How do you grip a protein surface that is oily in one spot and charged in the next? This site, on a putative endonuclease from Alphaproteobacteria, mixes aromatic rings with lysines, an arginine and several aspartates. An antibody can gain by covering the rings, but every polar group it buries needs a partner to replace the water it loses.

The structures and binding effects described here are all computed predictions, not measurements.

Target sequence: MGTHRTFIATYIMASGRNGTIYTGSTSNLESRVWKHKTRAFPGFTDENDCDQLVWFERHTWVTDAIKRERRLKKWMRDWKLALIEAHNPEWRDLAADWFPENDLDWTPPPEED

Starting antibody Fv: VH: QVQLQESGPGLVKPSETLSLTCTVSGFSVSYYSIHWVRQAPGKGLEWLGVINDSEESEYNTPFTSRLTISVDTSKNQFSLKLSSVTAADTAVYYCARQFNRKLNHWGQGTLVTVSS VL: EIVLTQSPDFQSVTPKEKVTITCRASQSLDNNLHWYQQKPDQSPKLLIKHTSELRSGIPSRFSGSGSGTDFTLTINSLEAEDAATYYCQQSSNGRSTFGQGTKLEIK

A model of the two together, with the target as the first chain:
């Protein structure tokens, strides 16, 4: 990942297959997923528990991503699991190859609100 | 370049408190969870705990009454205190930086000997 | 609490042999199992992440596999520099834990 471009998305992070899930929205999915991966460990909040990107939906406008996030947060867990598994039945980390292996010189671009 | 360096006294008396500092460079503590792991001479790795920049932490169960991990974001430092030490606490102590819940970068380790 | 049990504890091996190390978990880990290599007098190094993903720069003779509770690290054609202690580590709960280690020595 060279130049950090806008990547507006609604997304679901997970702690693992059929694990804890966290729904969010962001103006830059690459930066947001990186922050999940640097900070996450199980044991506190759902957000901190999740470091694998298991689903996302790109949007043109941040307001659409936020609206989608708000709707998804009202969904029952089983509905979110079905959403994930429709195209990611193995719960693969969709961001597995996004970051430098050692992350020595990588830093996130600022997120815009 | 990412660096972590443990420091503290090499010798601690039984019943006293072991205090260590992990000084980091090449990254901001504001982004990363940091783990402490120890290794008794000739033994395996033993996870002690983890802390993030918001001071959220988890400790390995045997240590919950004796162990405190803390962070000072202004100094890019993490600290470990282990109270009431015995000879069983003699080990090399490591701090390690997490990414994706894996320990990608480790300090060189510092040996702490608990001796009567 | 999740306990990781490695097998064997120790293995004396000949260069060019295929070596298999196992890690068994007391409960399912999904893909949250990682492997570390520790050479004498060095800090551990991450070798394999998320069960089967090689860290960049790790030789292709190393591979990982498994699911659920049973995980395997394989070295296909051992080199002399692979003499080390290998640890599995789980990250599925808030209490990251390591297996007891497997030491490989060259005959």
């Amino acid at each position: 990942m060279g130049t950090h471009r806008t990547f507006i998305a609604t997304y679901i992070m997970a702690s693992g297959r059929n694990g804890t899930i966290y729904t969010g929205s962001t103006s830059n999915l690459e930066s947001r997923v990186w922050k999940h991966k640097t900070r996450a460990f199980p044991g506190f909040t759902d957000e901190n528990d999740c470091d694998q990107l298991v689903w996302f939906e790109r949007h043109t406008w941040v307001t659409d991503a936020i609206k989608r996030e708000r709707r998804l947060k009202k969904w029952m867990r089983d509905w979110k699991l079905a959403l994930i598994e429709a195209h990611n039945p193995e719960w693969r980390d969709l961001a597995a190859d996004w970051f430098p292996e050692n992350d020595l010189d990588w830093t996130p671009p600022p997120e815009e609100d | 370049q990412v660096q972590l360096q443990e420091s503290g006294p090499g010798l601690v008396k039984p019943s006293e408190t072991l205090s260590l500092t992990c000084t980091v460079s090449g990254f901001s503590v504001s982004y990363y969870s940091i783990h402490w792991v120890r290794q008794a001479p000739g033994k395996g790795l033993e996870w002690l705990g983890v802390i993030n920049d918001s001071e959220e932490s988890e400790y390995n169960t045997p240590f919950t009454s004796r162990l405190t991990i803390s962070v000072d974001t202004s100094k890019n430092q993490f600290s470990l205190k282990l109270s009431s030490v015995t000879a069983a606490d003699t080990a090399v102590y490591y701090c390690a930086r997490q990414f994706n819940r894996k320990l990608n970068h480790w300090g060189q380790g510092t040996l702490v000997t608990v001796s009567s | 609490e999740i306990v990781l049990t490695q097998s064997p504890d120790f293995q004396s091996v000949t260069p060019k042999e295929k070596v298999t190390i196992t890690c068994r978990a007391s409960q399912s880990l999904d893909n949250n199992l990682h492997w570390y290599q520790q050479k004498p007098d060095q800090s551990p190094k991450l070798l394999i992440k998320h069960t089967s993903e090689l860290r960049s720069g790790i030789p292709s003779r190393f591979s990982g596999s498994g699911s659920g509770t049973d995980f395997t690290l394989t070295i296909n054609s051992l080199e002399a520099e692979d003499a080390a202690t290998y640890y599995c580590q789980q990250s599925s709960n808030g209490r990251s834990t390591f297996g007891q280690g497997t030491k490989l020595e060259i005959k």

Antibody residues carry H: for the heavy chain or L: for the light chain, and target residues have no prefix. Numbering runs sequentially along each chain and follows no antibody scheme. Each trial modifies the current lead, initially the starting design, and is compared with it.

## Trial 1: H:Phe99 and L:Asp30

H:Phe99 rests against the target's Trp34, Lys37, Thr38 and Phe99, while L:Asp30 hydrogen-bonds to the Arg17 backbone. Would the antibody bind better or worse after changing H:Phe99 to Ile and L:Asp30 to Arg?

Result: Far worse, the prediction says. No reliable bound arrangement emerges. Losing a broad ring or placing a positive charge beside Arg17 could each be responsible.

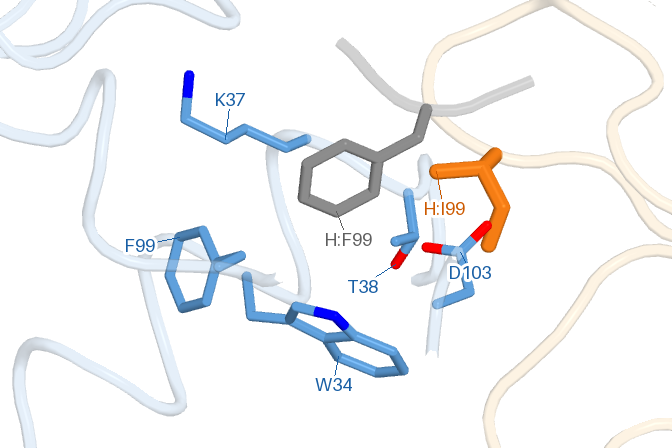
H:Phe99 to Ile near Trp34, Lys37 and Thr38, with the old side chain gray, the new one orange and target residues blue. Only one of the repeated predictions is pictured each time, with dashes for its possible hydrogen bonds; a bond that most other predictions lack is treated as absent in the text.

## Trial 2: H:Gln98 and L:Ser96

H:Gln98 hydrogen-bonds to the Ala40 backbone, and L:Ser96 has no lasting target contact. What do H:Gln98 to Phe and L:Ser96 to Thr mean for target engagement?

Result: Engagement is predicted to strengthen, and this becomes the current lead. The ring only grazes Lys37 and Thr38, and the threonine finds no steady partner. Hydrogen bonds rearrange elsewhere, but the contacts offer no clear explanation.

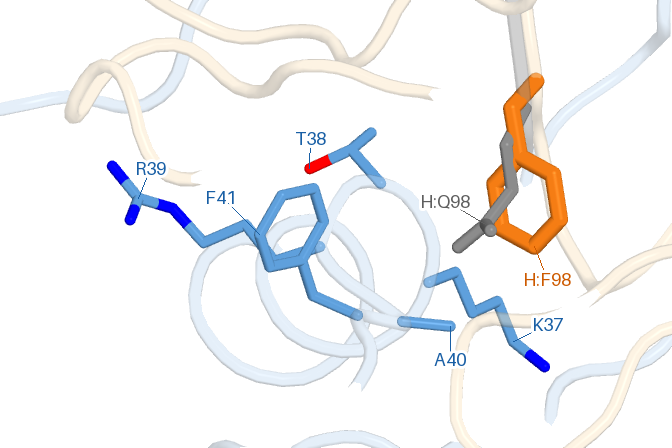
H:Gln98 to Phe beside Lys37, Thr38 and Ala40.

## Trial 3: H:Asn100 and L:Arg55

H:Asn100 hydrogen-bonds to Lys37 and Gln52, and L:Arg55 forms a salt bridge with Glu101. Do H:Asn100 to Thr and L:Arg55 to Glu reduce affinity?

Result: Yes, predicted affinity falls. Threonine keeps the backbone bond to Lys37 but loses the side-chain bonds, while the new glutamate faces the like charge of Glu101. Either could hurt.

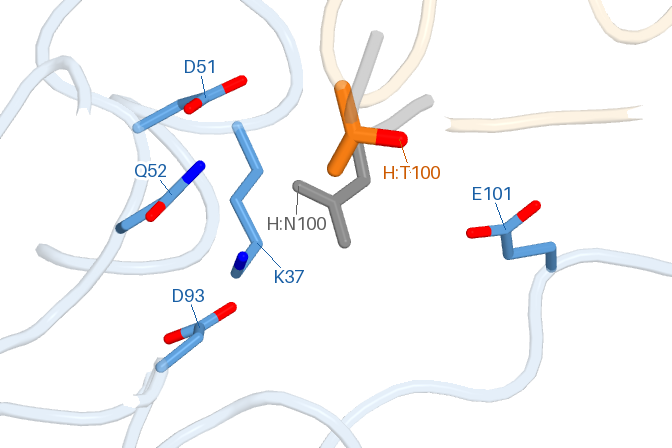
H:Asn100 to Thr near Lys37, Asp51 and Gln52.

## Trial 4: H:Tyr32 and H:Phe98

H:Tyr32 lies against Trp34 and Thr38, while H:Phe98 skims Lys37 and Thr38. With H:Tyr32 to Phe and H:Phe98 to Val, would the antibody lose its grip?

Result: No, its modelled grip tightens, and both substitutions carry forward. H:Phe32 makes only light contact, but valine nestles against Thr38 and Arg39, and H:Ser33 regains a backbone-to-backbone bond with Thr38. The heavy-chain loops may now sit better against this helix.

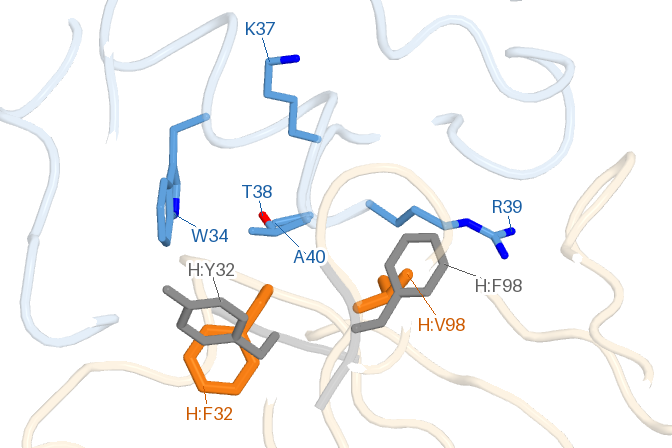
H:Tyr32 to Phe and H:Phe98 to Val around Trp34, Thr38 and Arg39.

## Trial 5: H:Val98 and L:Gly94

H:Val98 touches Thr38 and Arg39, and the L:Gly94 backbone hydrogen-bonds to Asp49. After H:Val98 to Ala and L:Gly94 to Leu, how well does the antibody bind?

Result: It is expected to bind far less well, and no dependable complex is found. Alanine may leave a gap, or leucine may crowd the space around the former glycine.

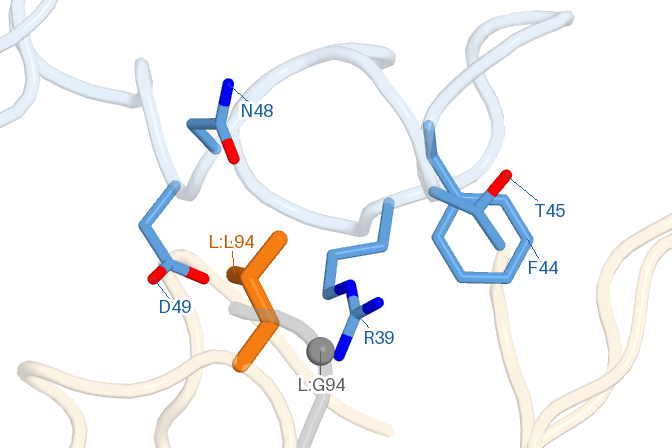
L:Gly94 to Leu, overlaid on the earlier design's pose, near Phe44, Asn48 and Asp49.

## Trial 6: H:Glu56, L:Ser91 and L:Ser92

H:Glu56 lies along Pro42, Gly43 and Phe44 and bonds to the Gly43 backbone. Both serines brush Asp49. Does binding drop with H:Glu56 to Phe, L:Ser91 to Asn and L:Ser92 to Tyr?

Result: Yes, computed binding drops. L:Asn91 gains a hydrogen bond to Arg39, and L:Tyr92 hardly engages. H:Phe56 still covers the target loop but loses the Gly43 bond, suggesting that coverage alone is insufficient there.

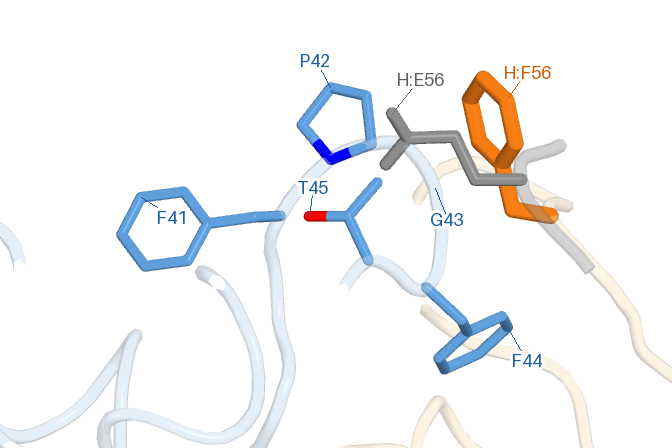
H:Glu56 to Phe alongside Pro42, Gly43 and Phe44.

## Trial 7: H:Asp53 and L:Arg55

In the current lead, H:Asp53 just reaches Ala40, and L:Arg55 only grazes Glu101. Would binding be better or worse after H:Asp53 to Ser and L:Arg55 to Gly?

Result: Neither, it is predicted to be similar, so the current lead stays. Serine settles against Ala40, glycine has no stable contact, and H:Lys102 picks up a salt bridge with Glu101. Neither original side chain seems essential here.

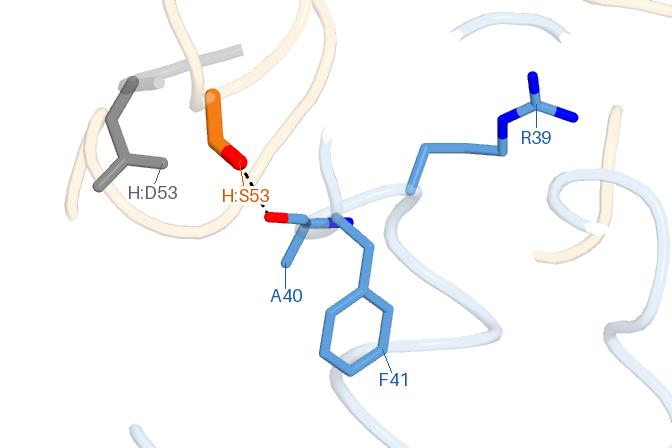
H:Asp53 to Ser near Arg39, Ala40 and Phe41.

## Trial 8: H:Tyr31, H:Val98 and L:Gly94

H:Tyr31 leans on Lys35 and Pro108, H:Val98 meets Thr38 and Arg39, and L:Gly94 bonds to Asp49. How does engagement respond to H:Tyr31 to Asp, H:Val98 to Gln and L:Gly94 to Thr?

Result: Stronger engagement is predicted, making this the current lead. Aspartate forms a salt bridge with Lys35 and touches Trp34. The restored glutamine bonds to the Thr38 and Ala40 backbones, while threonine brushes Pro42. Better polar pairing plausibly helps, though no single substitution can claim the credit.

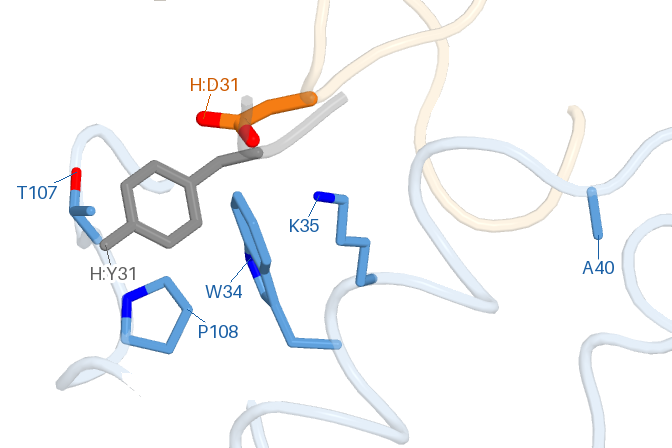
H:Tyr31 to Asp near Trp34, Lys35 and Pro108.

## Trial 9: H:Glu58, H:Phe99 and H:Arg101

H:Glu58 contacts Phe41, Gly43 and Phe44, H:Phe99 covers the Trp34 patch, and H:Arg101 forms a salt bridge with Asp51. Do H:Glu58 to Trp, H:Phe99 to Ser and H:Arg101 to Glu reduce affinity?

Result: Yes, predicted affinity falls sharply, leaving no trustworthy pose to inspect. Likely causes include the lost ring beside Trp34 and a negative charge facing Asp51, and the bulky tryptophan may contribute.

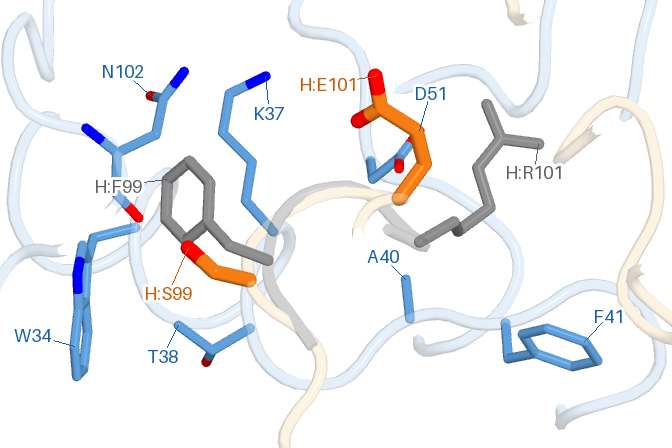
H:Arg101 to Glu and H:Phe99 to Ser, overlaid on the earlier design's pose, near Trp34, Phe41 and Asp51.

## Trial 10: H:Glu56 and H:Glu58

H:Glu56 now hydrogen-bonds to Thr45 and Asn48, while H:Glu58 lies across Phe41, Gly43 and Phe44. Would H:Glu56 to Tyr and H:Glu58 to Tyr loosen the antibody's grip?

Result: Yes, its modelled grip loosens greatly. H:Tyr56 touches only Phe44, and H:Tyr58 bonds to the Gly43 backbone but leaves both phenylalanines. The Lys35 salt bridge also disappears. The rigid rings probably follow this loop less well than flexible glutamates do.

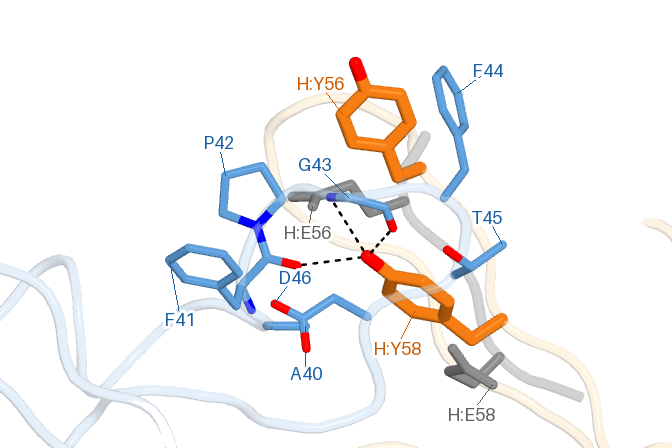
H:Glu56 to Tyr and H:Glu58 to Tyr beside Phe41, Gly43, Phe44 and Thr45.

## Trial 11: H:Phe99 and L:Arg55

H:Phe99 sits among the target's Trp34, Lys37, Thr38 and Phe99, while L:Arg55 now lacks a steady partner. How well does the antibody bind after H:Phe99 to His and L:Arg55 to Tyr?

Result: Less well than before, by prediction. Tyrosine reaches Glu101. Histidine keeps Lys37 and bonds to Asp103 but loses both aromatic neighbors, suggesting that this patch prefers a nonpolar ring.

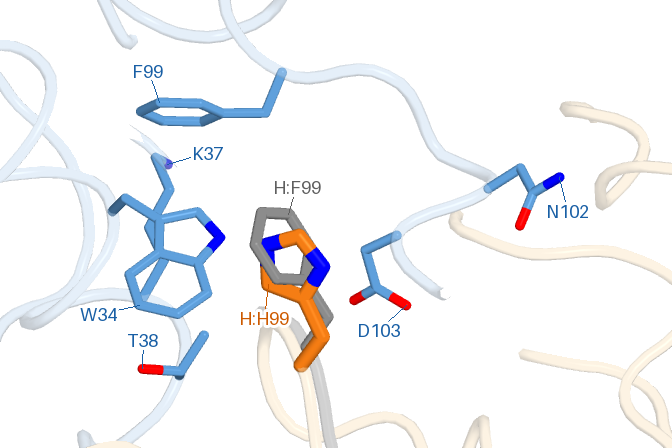
H:Phe99 to His among the target's Trp34, Lys37, Phe99 and Asp103.

## Trial 12: H:Arg97 and H:Lys102

H:Arg97 hydrogen-bonds to the Leu104 backbone, and H:Lys102 makes no persistent contact. Does binding drop with H:Arg97 to Trp and H:Lys102 to Thr?

Result: Yes, computed binding drops steeply. Tryptophan meets Trp34 and Leu104 without the hydrogen bond, and threonine stays unengaged. The antibody shifts and loses its Lys35 salt bridge, perhaps to accommodate the large ring.

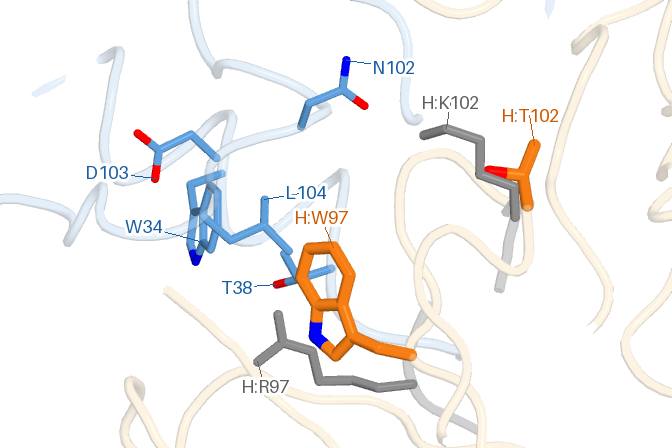
H:Arg97 to Trp and H:Lys102 to Thr, with Trp34, Asp103 and Leu104.

## Trial 13: H:Ser54, H:Lys102 and H:Asn104

H:Ser54 brushes Arg39, H:Asn104 grazes Asp103, and H:Lys102 has no regular partner. Is binding better or worse after H:Ser54 to Trp, H:Lys102 to Gly and H:Asn104 to Asp?

Result: Much worse, according to the prediction. Tryptophan merely skims Arg39 and Phe41, and the other two make no lasting contact. Packing is lost elsewhere, and L:Glu53 approaches the like-charged Asp93. The damage may be indirect, since the local contacts explain little.

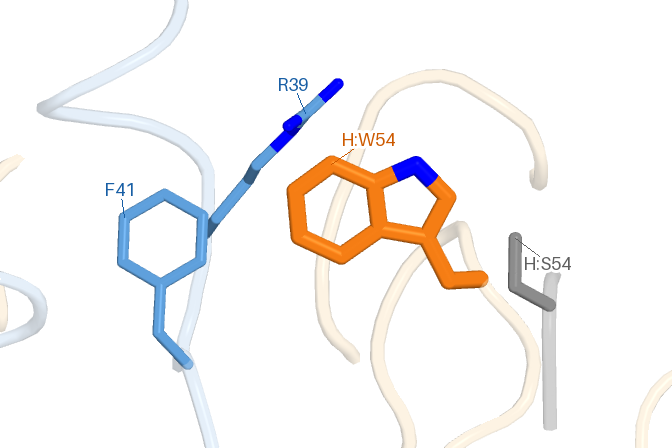
H:Ser54 to Trp near Arg39 and Phe41, with the earlier antibody overlaid on the new pose.

## Trial 14: H:Ser33 and H:Glu56

H:Ser33 bonds to the Thr38 and Arg39 backbones, and H:Glu56 bonds to Thr45 and Asn48. What happens to engagement with H:Ser33 to Ala and H:Glu56 to Asp?

Result: Far weaker engagement is expected. Alanine loses the bond to Arg39. Aspartate still touches Phe44 and Thr45 but makes none of glutamate's hydrogen bonds. Its charge is unchanged, so its shorter reach, the missing serine hydroxyl or both probably matter.

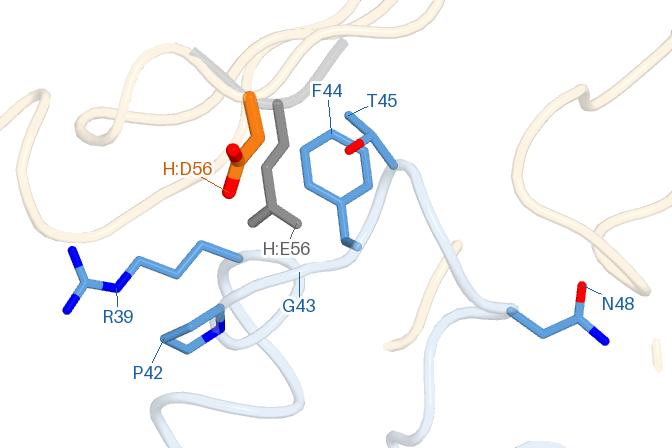
H:Glu56 to Asp near Phe44, Thr45 and Asn48.

## Trial 15: H:Asn100 and L:Arg55

H:Asn100 hydrogen-bonds to Lys37 and Asp51, while L:Arg55 has no firm target contact. Do H:Asn100 to Gln and L:Arg55 to Leu reduce affinity?

Result: Yes, they reduce predicted affinity. Leucine remains unengaged. Glutamine keeps the backbone bond to Lys37 and reaches Asp93 and the Asp51 backbone, but the pose moves and the Lys35 salt bridge breaks. With threonine also part of a poorer variant, asparagine's length and amide may suit this spot.

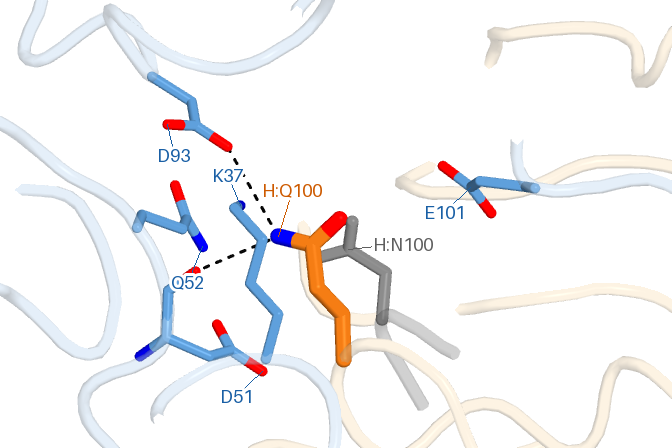
H:Asn100 to Gln near Lys37, Asp51 and Asp93.

## The best design

The trial 8 variant is best overall, with far better predicted binding than the start. Its net substitutions are H:Tyr31 to Asp, H:Tyr32 to Phe, L:Gly94 to Thr and L:Ser96 to Thr.

Final sequence: VH: QVQLQESGPGLVKPSETLSLTCTVSGFSVSDFSIHWVRQAPGKGLEWLGVINDSEESEYNTPFTSRLTISVDTSKNQFSLKLSSVTAADTAVYYCARQFNRKLNHWGQGTLVTVSS VL: EIVLTQSPDFQSVTPKEKVTITCRASQSLDNNLHWYQQKPDQSPKLLIKHTSELRSGIPSRFSGSGSGTDFTLTINSLEAEDAATYYCQQSSNTRTTFGQGTKLEIK

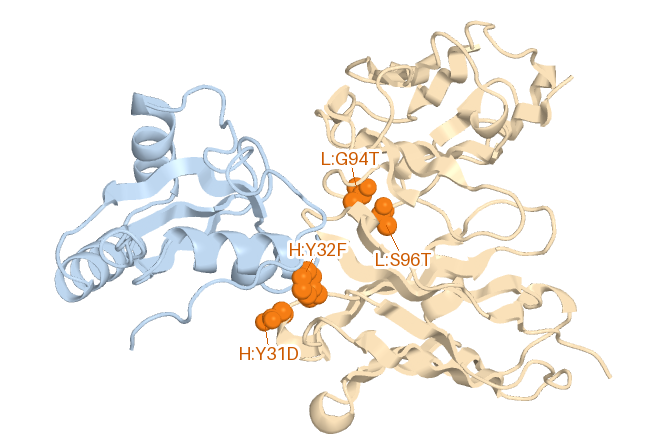
The whole final complex, with the target pale blue, the antibody pale orange and side chains that differ from the start as orange spheres.

## What this target wants

The heavy chain carries most of this confidently modelled interface. Along the target helix, the predictions favor nonpolar rings at H:32 and H:99 against Trp34, and an acid at H:31 facing Lys35. They also favor hydrogen bonds from H:Ser33 around Thr38 and Arg39, with H:Asn100 and a positive H:Arg101 meeting Asp51, and H:Arg97 reaching the Leu104 backbone.

Along the stretch from Phe41 to Asn48, they favor long, flexible glutamates at H:56 and H:58, while H:His35, H:Trp47, H:Val50 and L:Thr96 surround Phe41. H:98 looks more forgiving, since Gln, Phe and Val each appear in an improved design.

Because the substitutions come in groups, these preferences are inferences. Still, the predictions argue against replacing the H:Phe99 ring, putting aromatics at H:56, H:58 or H:97, bringing like charges together, or changing the reach of H:Glu56 and H:Asn100.